The starting design is a 68-residue minibinder that lays two helices and an N-terminal loop against its target, the IS66 family insertion sequence element accessory protein TnpB.

Target sequence: MILSSAIRAYVYAEAVDMRKSIDALGQIVAMSMGLNPLSGHVFVFIARRRDKAKLLVWDRHGFWVLYKRLERGRFADPARLAGNGIAMSELVAWLDGIDLSRVKRLPAVTASMVA

Starting design: QDLPSKVKYKTEEQVERAAEAAELFMNYLIKNGRADDEDGLTLAQLKRQQRRYRRFPRRNLRRLRRQQ

Modelled complex:
Amino acid sequence: MILSSAIRAYVYAEAVDMRKSIDALGQIVAMSMGLNPLSGHVFVFIARRRDKAKLLVWDRHGFWVLYKRLERGRFADPARLAGNGIAMSELVAWLDGIDLSRVKRLPAVTASMVA
Amino acid sequence: QDLPSKVKYKTEEQVERAAEAAELFMNYLIKNGRADDEDGLTLAQLKRQQRRYRRFPRRNLRRLRRQQ
């Protein structure tokens, strides 16, 4: 449970061409987001029309790309989600079309508060 | 190419984090490259990008130090 909650989803604030390669998406993670694409965290890229999303995930053996196309509607604006990452439960909700700006979260406990 | 064309770092810490991340990832790609794969880059492209990423931090640090 605790180890699975350590995995975060990081949403890239700018739109991305869905034709970008795994290598190109990984380079965005490194150069633009300053994060490690091999970390095991989930990195989320959204098309300009916000009708498509690619999730880049490293699993020790390789890269996965999870690709979702909405047949109707749009994902919420990624700029609101960019930053320190979101929990995996929040990512799943967002991918289901839930507006995270209206969802109340339990307080996070930091290492300084627990140590 | 695949280099983020508009990355504008605001702090030296951001430059250093991006440089470290890029170095690690470019070394991984060069060692494990998939040049003949539709999802990969050629070795020549990767090495060109690696050289650019190695120069990028120095250029940005000079700019930030001049302005701050």

All structures and binding effects described here come from computation, and none has been measured at the bench.

The binder's first helix makes most of the contact. Its Ala18 and Ala22 rest on the target's Met31, Ala21 on Ala30 and Gly34, Met26 on Gln27, and Leu29 on Asp23. The binder's Phe25 lies among the target's Gly26, Gln27, Pro37, Leu38 and Phe63, while Tyr28 covers Leu38 and Trp58.

From the binder's N-terminal loop, Pro4 touches the target's Met31, Val7 touches Ser32, and Tyr9 hydrogen-bonds to the Met31 backbone. From its second helix, Gln49 and Tyr53 hydrogen-bond to the target's Gln27, and Tyr53 and Phe56 lean on Met31.

Each step makes substitutions in the parent sequence, the best binder so far, and is judged against it. The starting design is the first parent.

Step 1. What is the impact of alanine 18 to leucine on binding strength?

Result: Predicted binding strength decreases sharply. Ala18 sits against the target's Met31, and with leucine there the binder has no reliable placement. A methyl group lets helices approach closely, so the larger side chain may crowd them apart. The parent sequence stays.

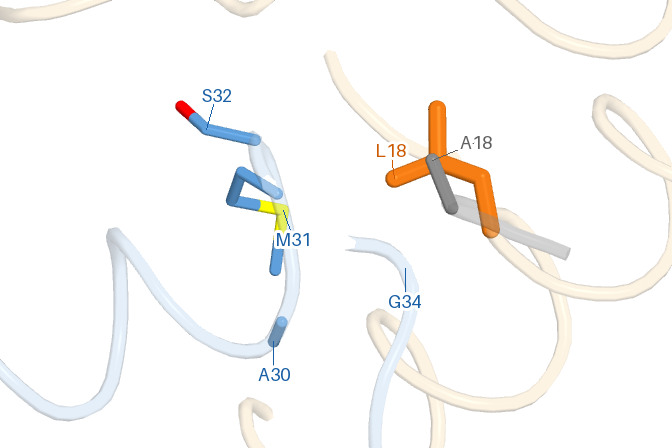
Alanine 18 to leucine near the target's Ala30, Met31, Ser32 and Gly34, with the old side chain gray, the new one orange and target residues blue. In every panel, a dashed line is a polar contact in that particular model; the description keeps to bonds found in a majority of the models.

Step 2. How does binding shift, if at all, with valine 7 to isoleucine and phenylalanine 56 to histidine?

Result: It shifts far downward in the model. Val7 touches the target's Ser32 and Phe56 touches Met31, but the variant's pose is uncertain. Isoleucine adds bulk and histidine makes a greasy contact more polar; either could be responsible. Neither is kept.

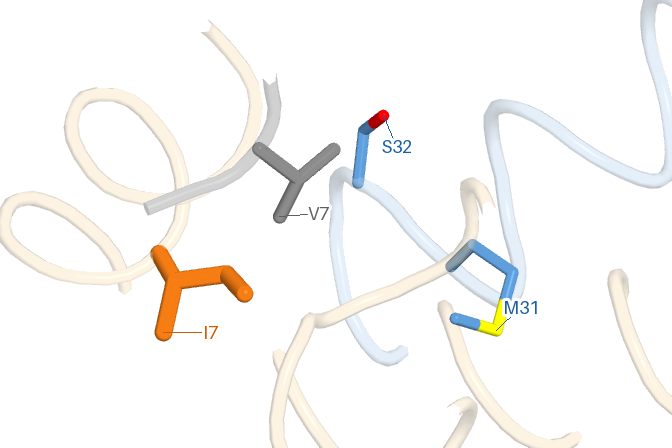
Valine 7 to isoleucine by the target's Met31 and Ser32, with the variant laid onto the parent's pose.

Step 3. Is alanine 18 to leucine, together with leucine 41 to isoleucine, a gain or a loss for binding?

Result: Seemingly a large loss, as computed. The binder's Leu41, in a loop, only grazes the target's Asp23 and Gln27, and the variant cannot be placed with confidence. Leucine at position 18 does comparable damage alone, so little can be said about isoleucine. Both are dropped.

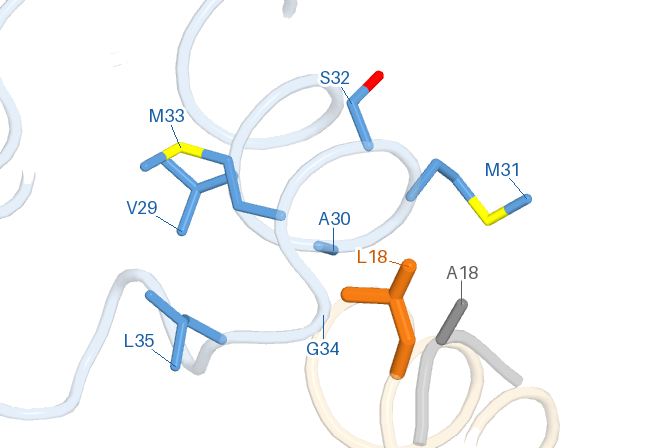
Alanine 18 to leucine near the target's Ala30, Met31 and Gly34, with the variant overlaid on the parent's pose.

Step 4. Does arginine 17 to lysine impair binding to the target?

Result: Yes, binding is predicted to be impaired. Arg17, on the first helix, just brushes the target's Gly34. Lysine keeps the positive charge, yet the pose becomes unreliable, which so faint a contact does not explain. The parent sequence is unchanged.

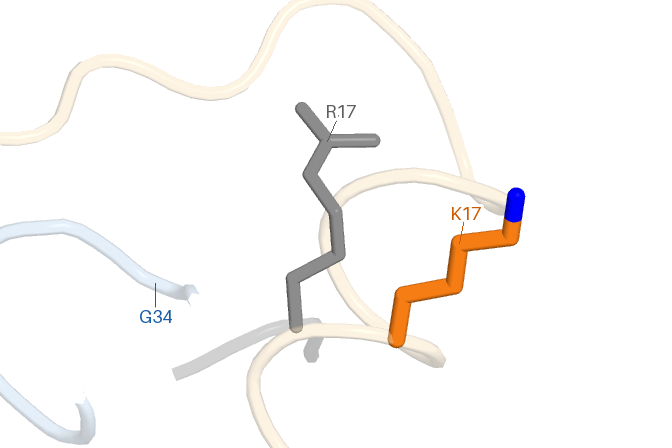
Arginine 17 to lysine beside the target's Gly34.

Step 5. Identify the impact of alanine 18 to glutamate on binding strength.

Result: Modelled binding strength drops steeply. No dependable pose replaces the one with Ala18 on the target's Met31. Glutamate brings charge to a nonpolar contact, but since leucine also fares badly, lack of room is the simpler inference. Alanine stays.

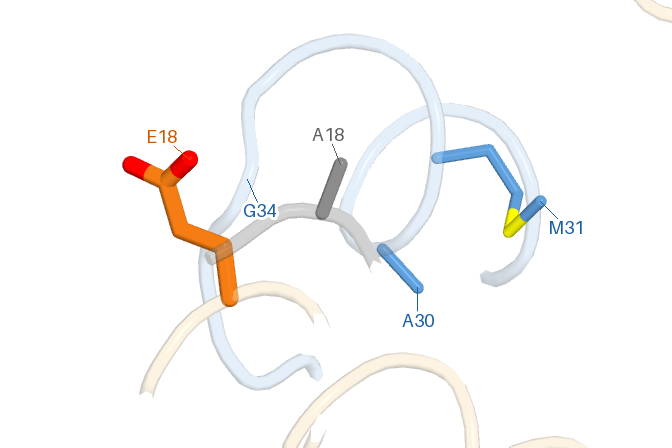
Alanine 18 to glutamate near the target's Ala30, Met31 and Gly34.

Step 6. Which way, if any, does binding shift with valine 7 to tyrosine and leucine 29 to alanine?

Result: The prediction shifts far downward, and the binder's placement is unclear. Tyrosine puts a large ring where Val7 meets the target's Ser32, while alanine shortens the side chain that reaches the target's Asp23. Crowding and lost contact are both plausible, and cannot be separated here. Neither substitution survives.

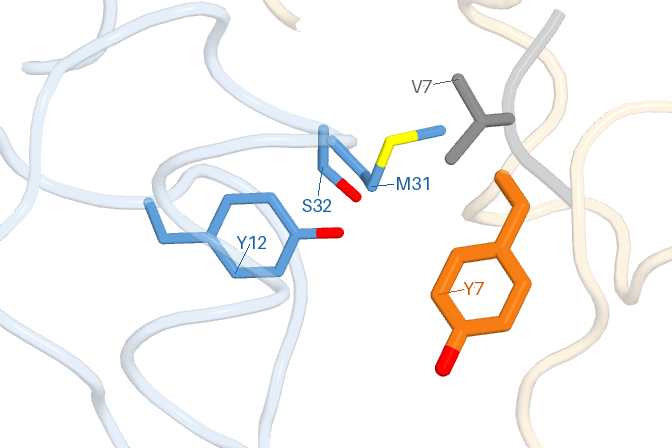
Valine 7 to tyrosine near the target's Tyr12, Met31 and Ser32, with the variant set onto the parent's pose.

Step 7. Would you call leucine 41 to lysine plus glutamine 49 to arginine a gain or a loss?

Result: A heavy predicted loss. In the parent, Leu41 skims the target's Asp23 and Gln27, and Gln49 hydrogen-bonds to Gln27. The variant adds positive charge at both positions and finds no convincing pose. Either could be the cause, and the pair is discarded.

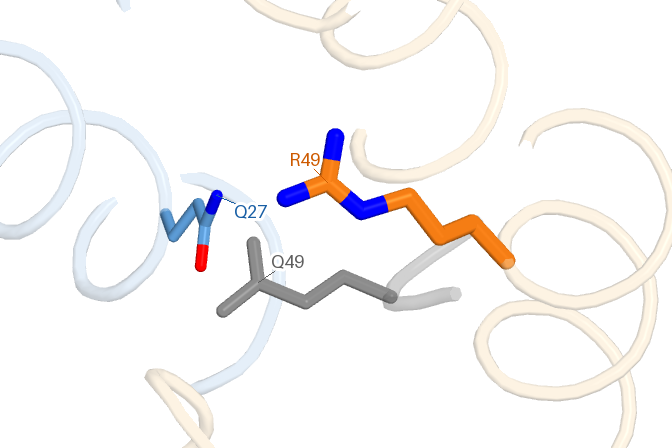
Glutamine 49 to arginine beside the target's Gln27.

Step 8. Does aspartate 39 to glutamate impair binding?

Result: No; predicted binding is left about as it was. Asp39, in the loop between the binder's helices, hardly reaches the target's Ser21, Ile22 and Asp23. The longer Glu39 rests on Ile22 and hydrogen-bonds to its backbone, and also forms a backbone-to-backbone hydrogen bond with Asp23. These bonds may only replace ones to water, which would explain the lack of benefit. The parent keeps aspartate.

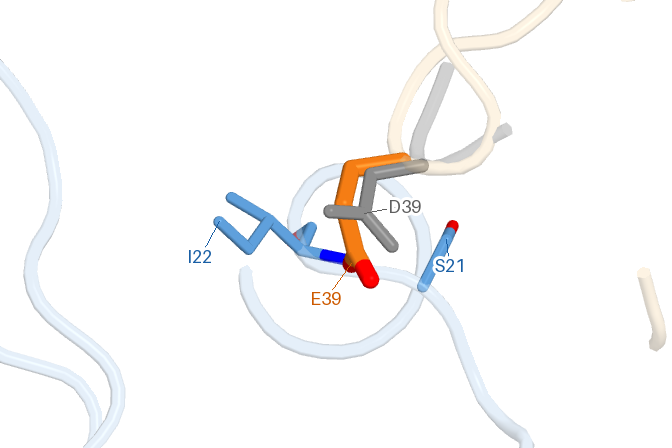
Aspartate 39 to glutamate by the target's Ser21 and Ile22.

Step 9. What impact does tyrosine 28 to methionine have on binding strength?

Result: Computed binding strength decreases greatly. Tyr28 covers the target's Leu38 and Trp58, whereas the methionine variant has no trustworthy pose. Methionine is hydrophobic too, so this patch probably favors the broad, rigid face of a ring. Tyrosine is retained.

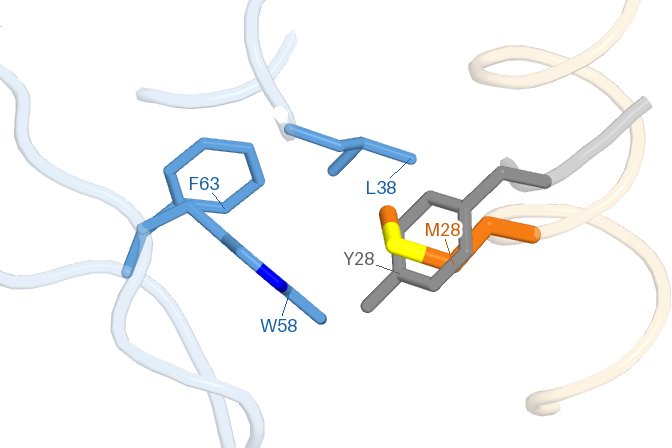
Tyrosine 28 to methionine against the target's Leu38, Trp58 and Phe63.

Step 10. Can you tell how binding shifts, if at all, with leucine 29 to tyrosine?

Result: It is predicted to shift far downward. Leu29 lies against the target's Asp23, and with tyrosine the arrangement becomes uncertain. A stiff aromatic ring may fit poorly beside this acidic residue, with no opposite charge to offer it. The parent sequence stands.

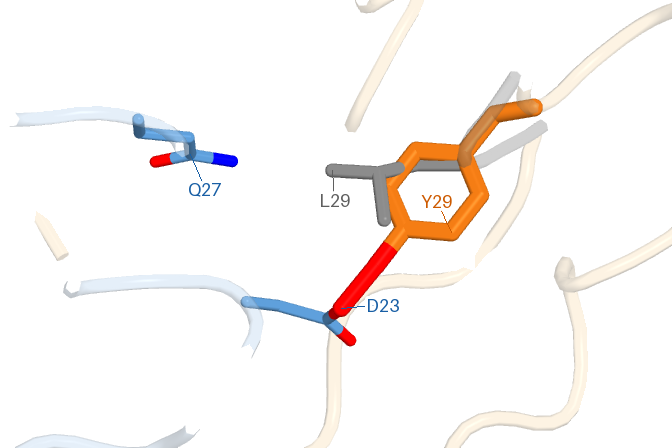
Leucine 29 to tyrosine beside the target's Asp23 and Gln27.

Step 11. In your view, is arginine 17 to tyrosine a gain or a loss?

Result: Seemingly a severe loss in the model. Arg17's light touch on the target's Gly34 gives way to an unresolved pose. As with lysine, the contacts offer no clear reason. Tyrosine is not adopted.

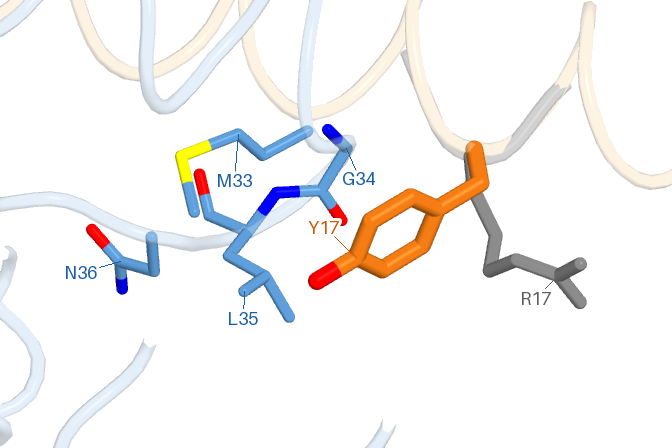
Arginine 17 to tyrosine near the target's Met33, Gly34, Leu35 and Asn36, with the variant laid onto the parent's pose.

Step 12. Does alanine 22 to threonine impair binding?

Result: No, it improves predicted binding. Ala22 simply rests on the target's Met31. Thr22 keeps that contact and adds a hydrogen bond to the Met31 backbone. A compact side chain with a hydroxyl apparently fits here while gaining a polar partner. This variant becomes the parent sequence.

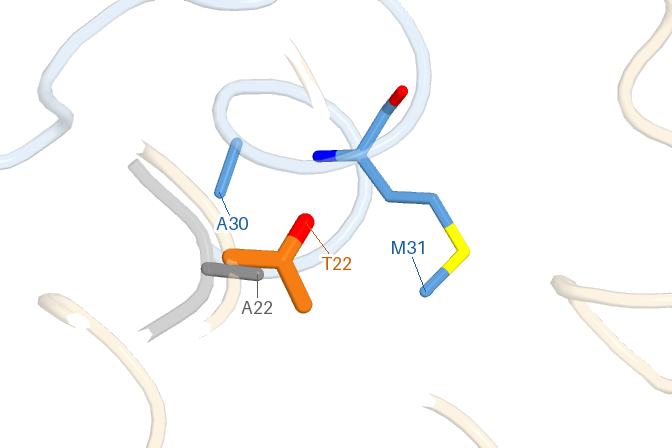
Alanine 22 to threonine by the target's Ala30 and Met31.

Step 13. Identify the impact of glycine 40 to tyrosine on binding strength.

Result: Expected binding strength falls sharply. Gly40, in the binder's connecting loop, lies just within reach of the target's Asp23, and the tyrosine variant has no settled position. The loop may need glycine's backbone freedom, or may lack space for a ring. Glycine stays.

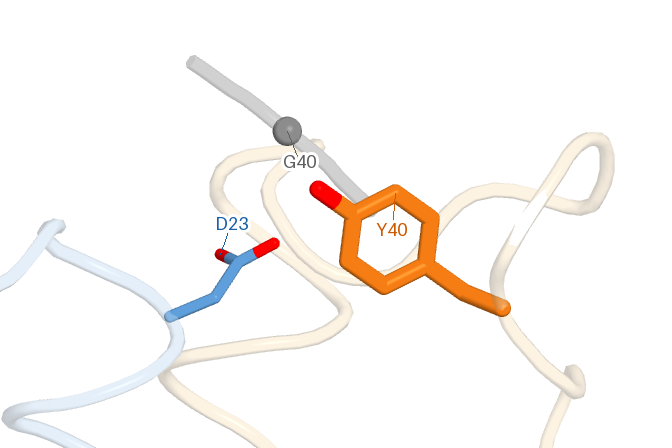
Glycine 40 to tyrosine near the target's Asp23, with the variant overlaid on the parent's pose.

Step 14. How, if at all, does binding shift with alanine 18 to leucine and phenylalanine 25 to arginine?

Result: It shifts far downward in the prediction, leaving no credible pose. Ala18 meets the target's Met31, and Phe25 fills the largely nonpolar site around Gly26, Pro37, Leu38 and Phe63. Burying arginine there should be costly, but leucine at position 18 has already proved harmful alone, so arginine's share is unknown. Both are set aside.

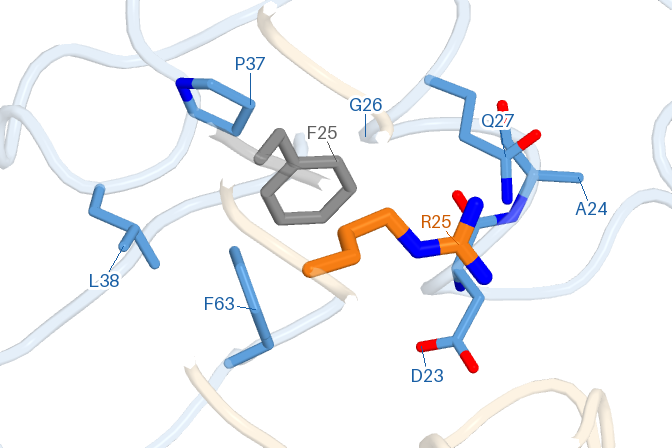
Phenylalanine 25 to arginine among the target's Gly26, Gln27, Pro37, Leu38 and Phe63, with the variant placed on the parent's pose.

Step 15. Would you say leucine 29 to arginine is a gain or a loss?

Result: Seemingly a large gain, as computed. In the current parent, Leu29 touches the target's Asp23 and Gln27. Arg29 still lies against Asp23, but now forms a salt bridge with it and hydrogen-bonds to Gln27. The binder's Gln49 and Tyr53 lose their hydrogen bonds to Gln27, a cost evidently outweighed. A flexible, positive side chain seems to suit this polar patch better than leucine or tyrosine. Arg29 joins Thr22 in the parent sequence.

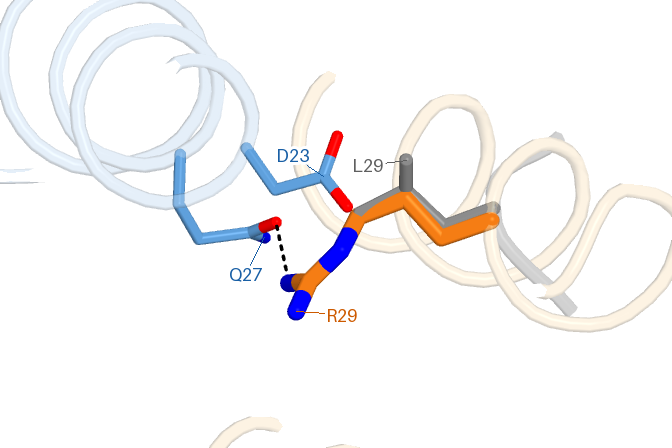
Leucine 29 to arginine beside the target's Asp23 and Gln27.

Step 16. Do proline 4 to methionine and arginine 17 to lysine together impair binding?

Result: No, modelled binding improves. In this parent, Pro4 no longer holds a steady contact with the target, whereas Met4 reaches the target's Met31. Lys17, like arginine, only brushes Gly34. The new nonpolar contact is a plausible explanation, but methionine is never tried alone, and lysine's earlier loss comes from a different parent. Both substitutions are carried forward.

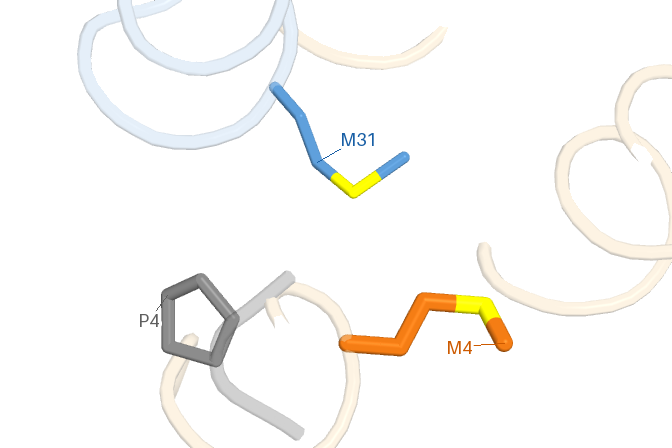
Proline 4 to methionine by the target's Met31, with the old binder laid onto the new pose.

The best design overall thus carries Met4, Lys17, Thr22 and Arg29. Its predicted binding is far better than the starting design's, and its interface is modelled with confidence.

Final design: QDLMSKVKYKTEEQVEKAAEATELFMNYRIKNGRADDEDGLTLAQLKRQQRRYRRFPRRNLRRLRRQQ

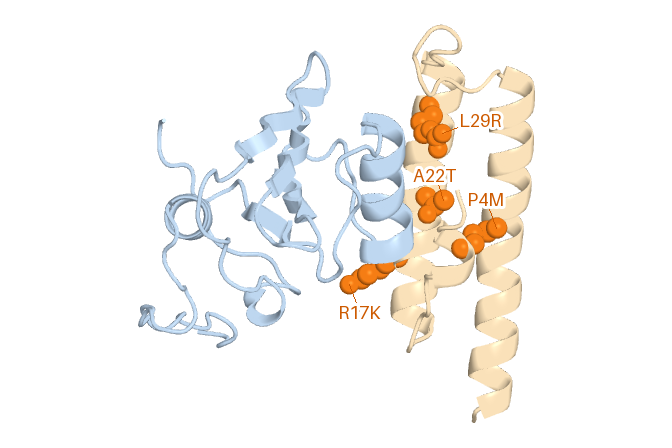
The whole final complex, with the target pale blue, the binder pale orange and the side chains that differ from the start as orange spheres.

For this target, the predictions favor nonpolar cover around its Met31, supplied by the binder's Leu3, Met4, Ala18, Tyr53 and Phe56. The binder's Tyr9 hydrogen-bonds to the Met31 backbone, with Val7 on Ser32 next door. Position 18 is best kept small, and Ala21 makes a similar close contact with the target's Ala30, Gly34 and Leu35. Threonine is favored at position 22, although its hydrogen bond is not among the final design's contacts.

The target's hydrophobic patch of Pro37, Leu38, Trp58 and Phe63 appears to want aromatic rings, here the binder's Phe25 and Tyr28, with more direct evidence for Tyr28. The target's Asp23 and Gln27 favor a long, positive hydrogen-bond donor, arginine, at binder position 29.

The predictions argue against leucine or glutamate at binder position 18, methionine at 28, and tyrosine at 17, 29 or 40, and they show no reward for lengthening Asp39 to glutamate.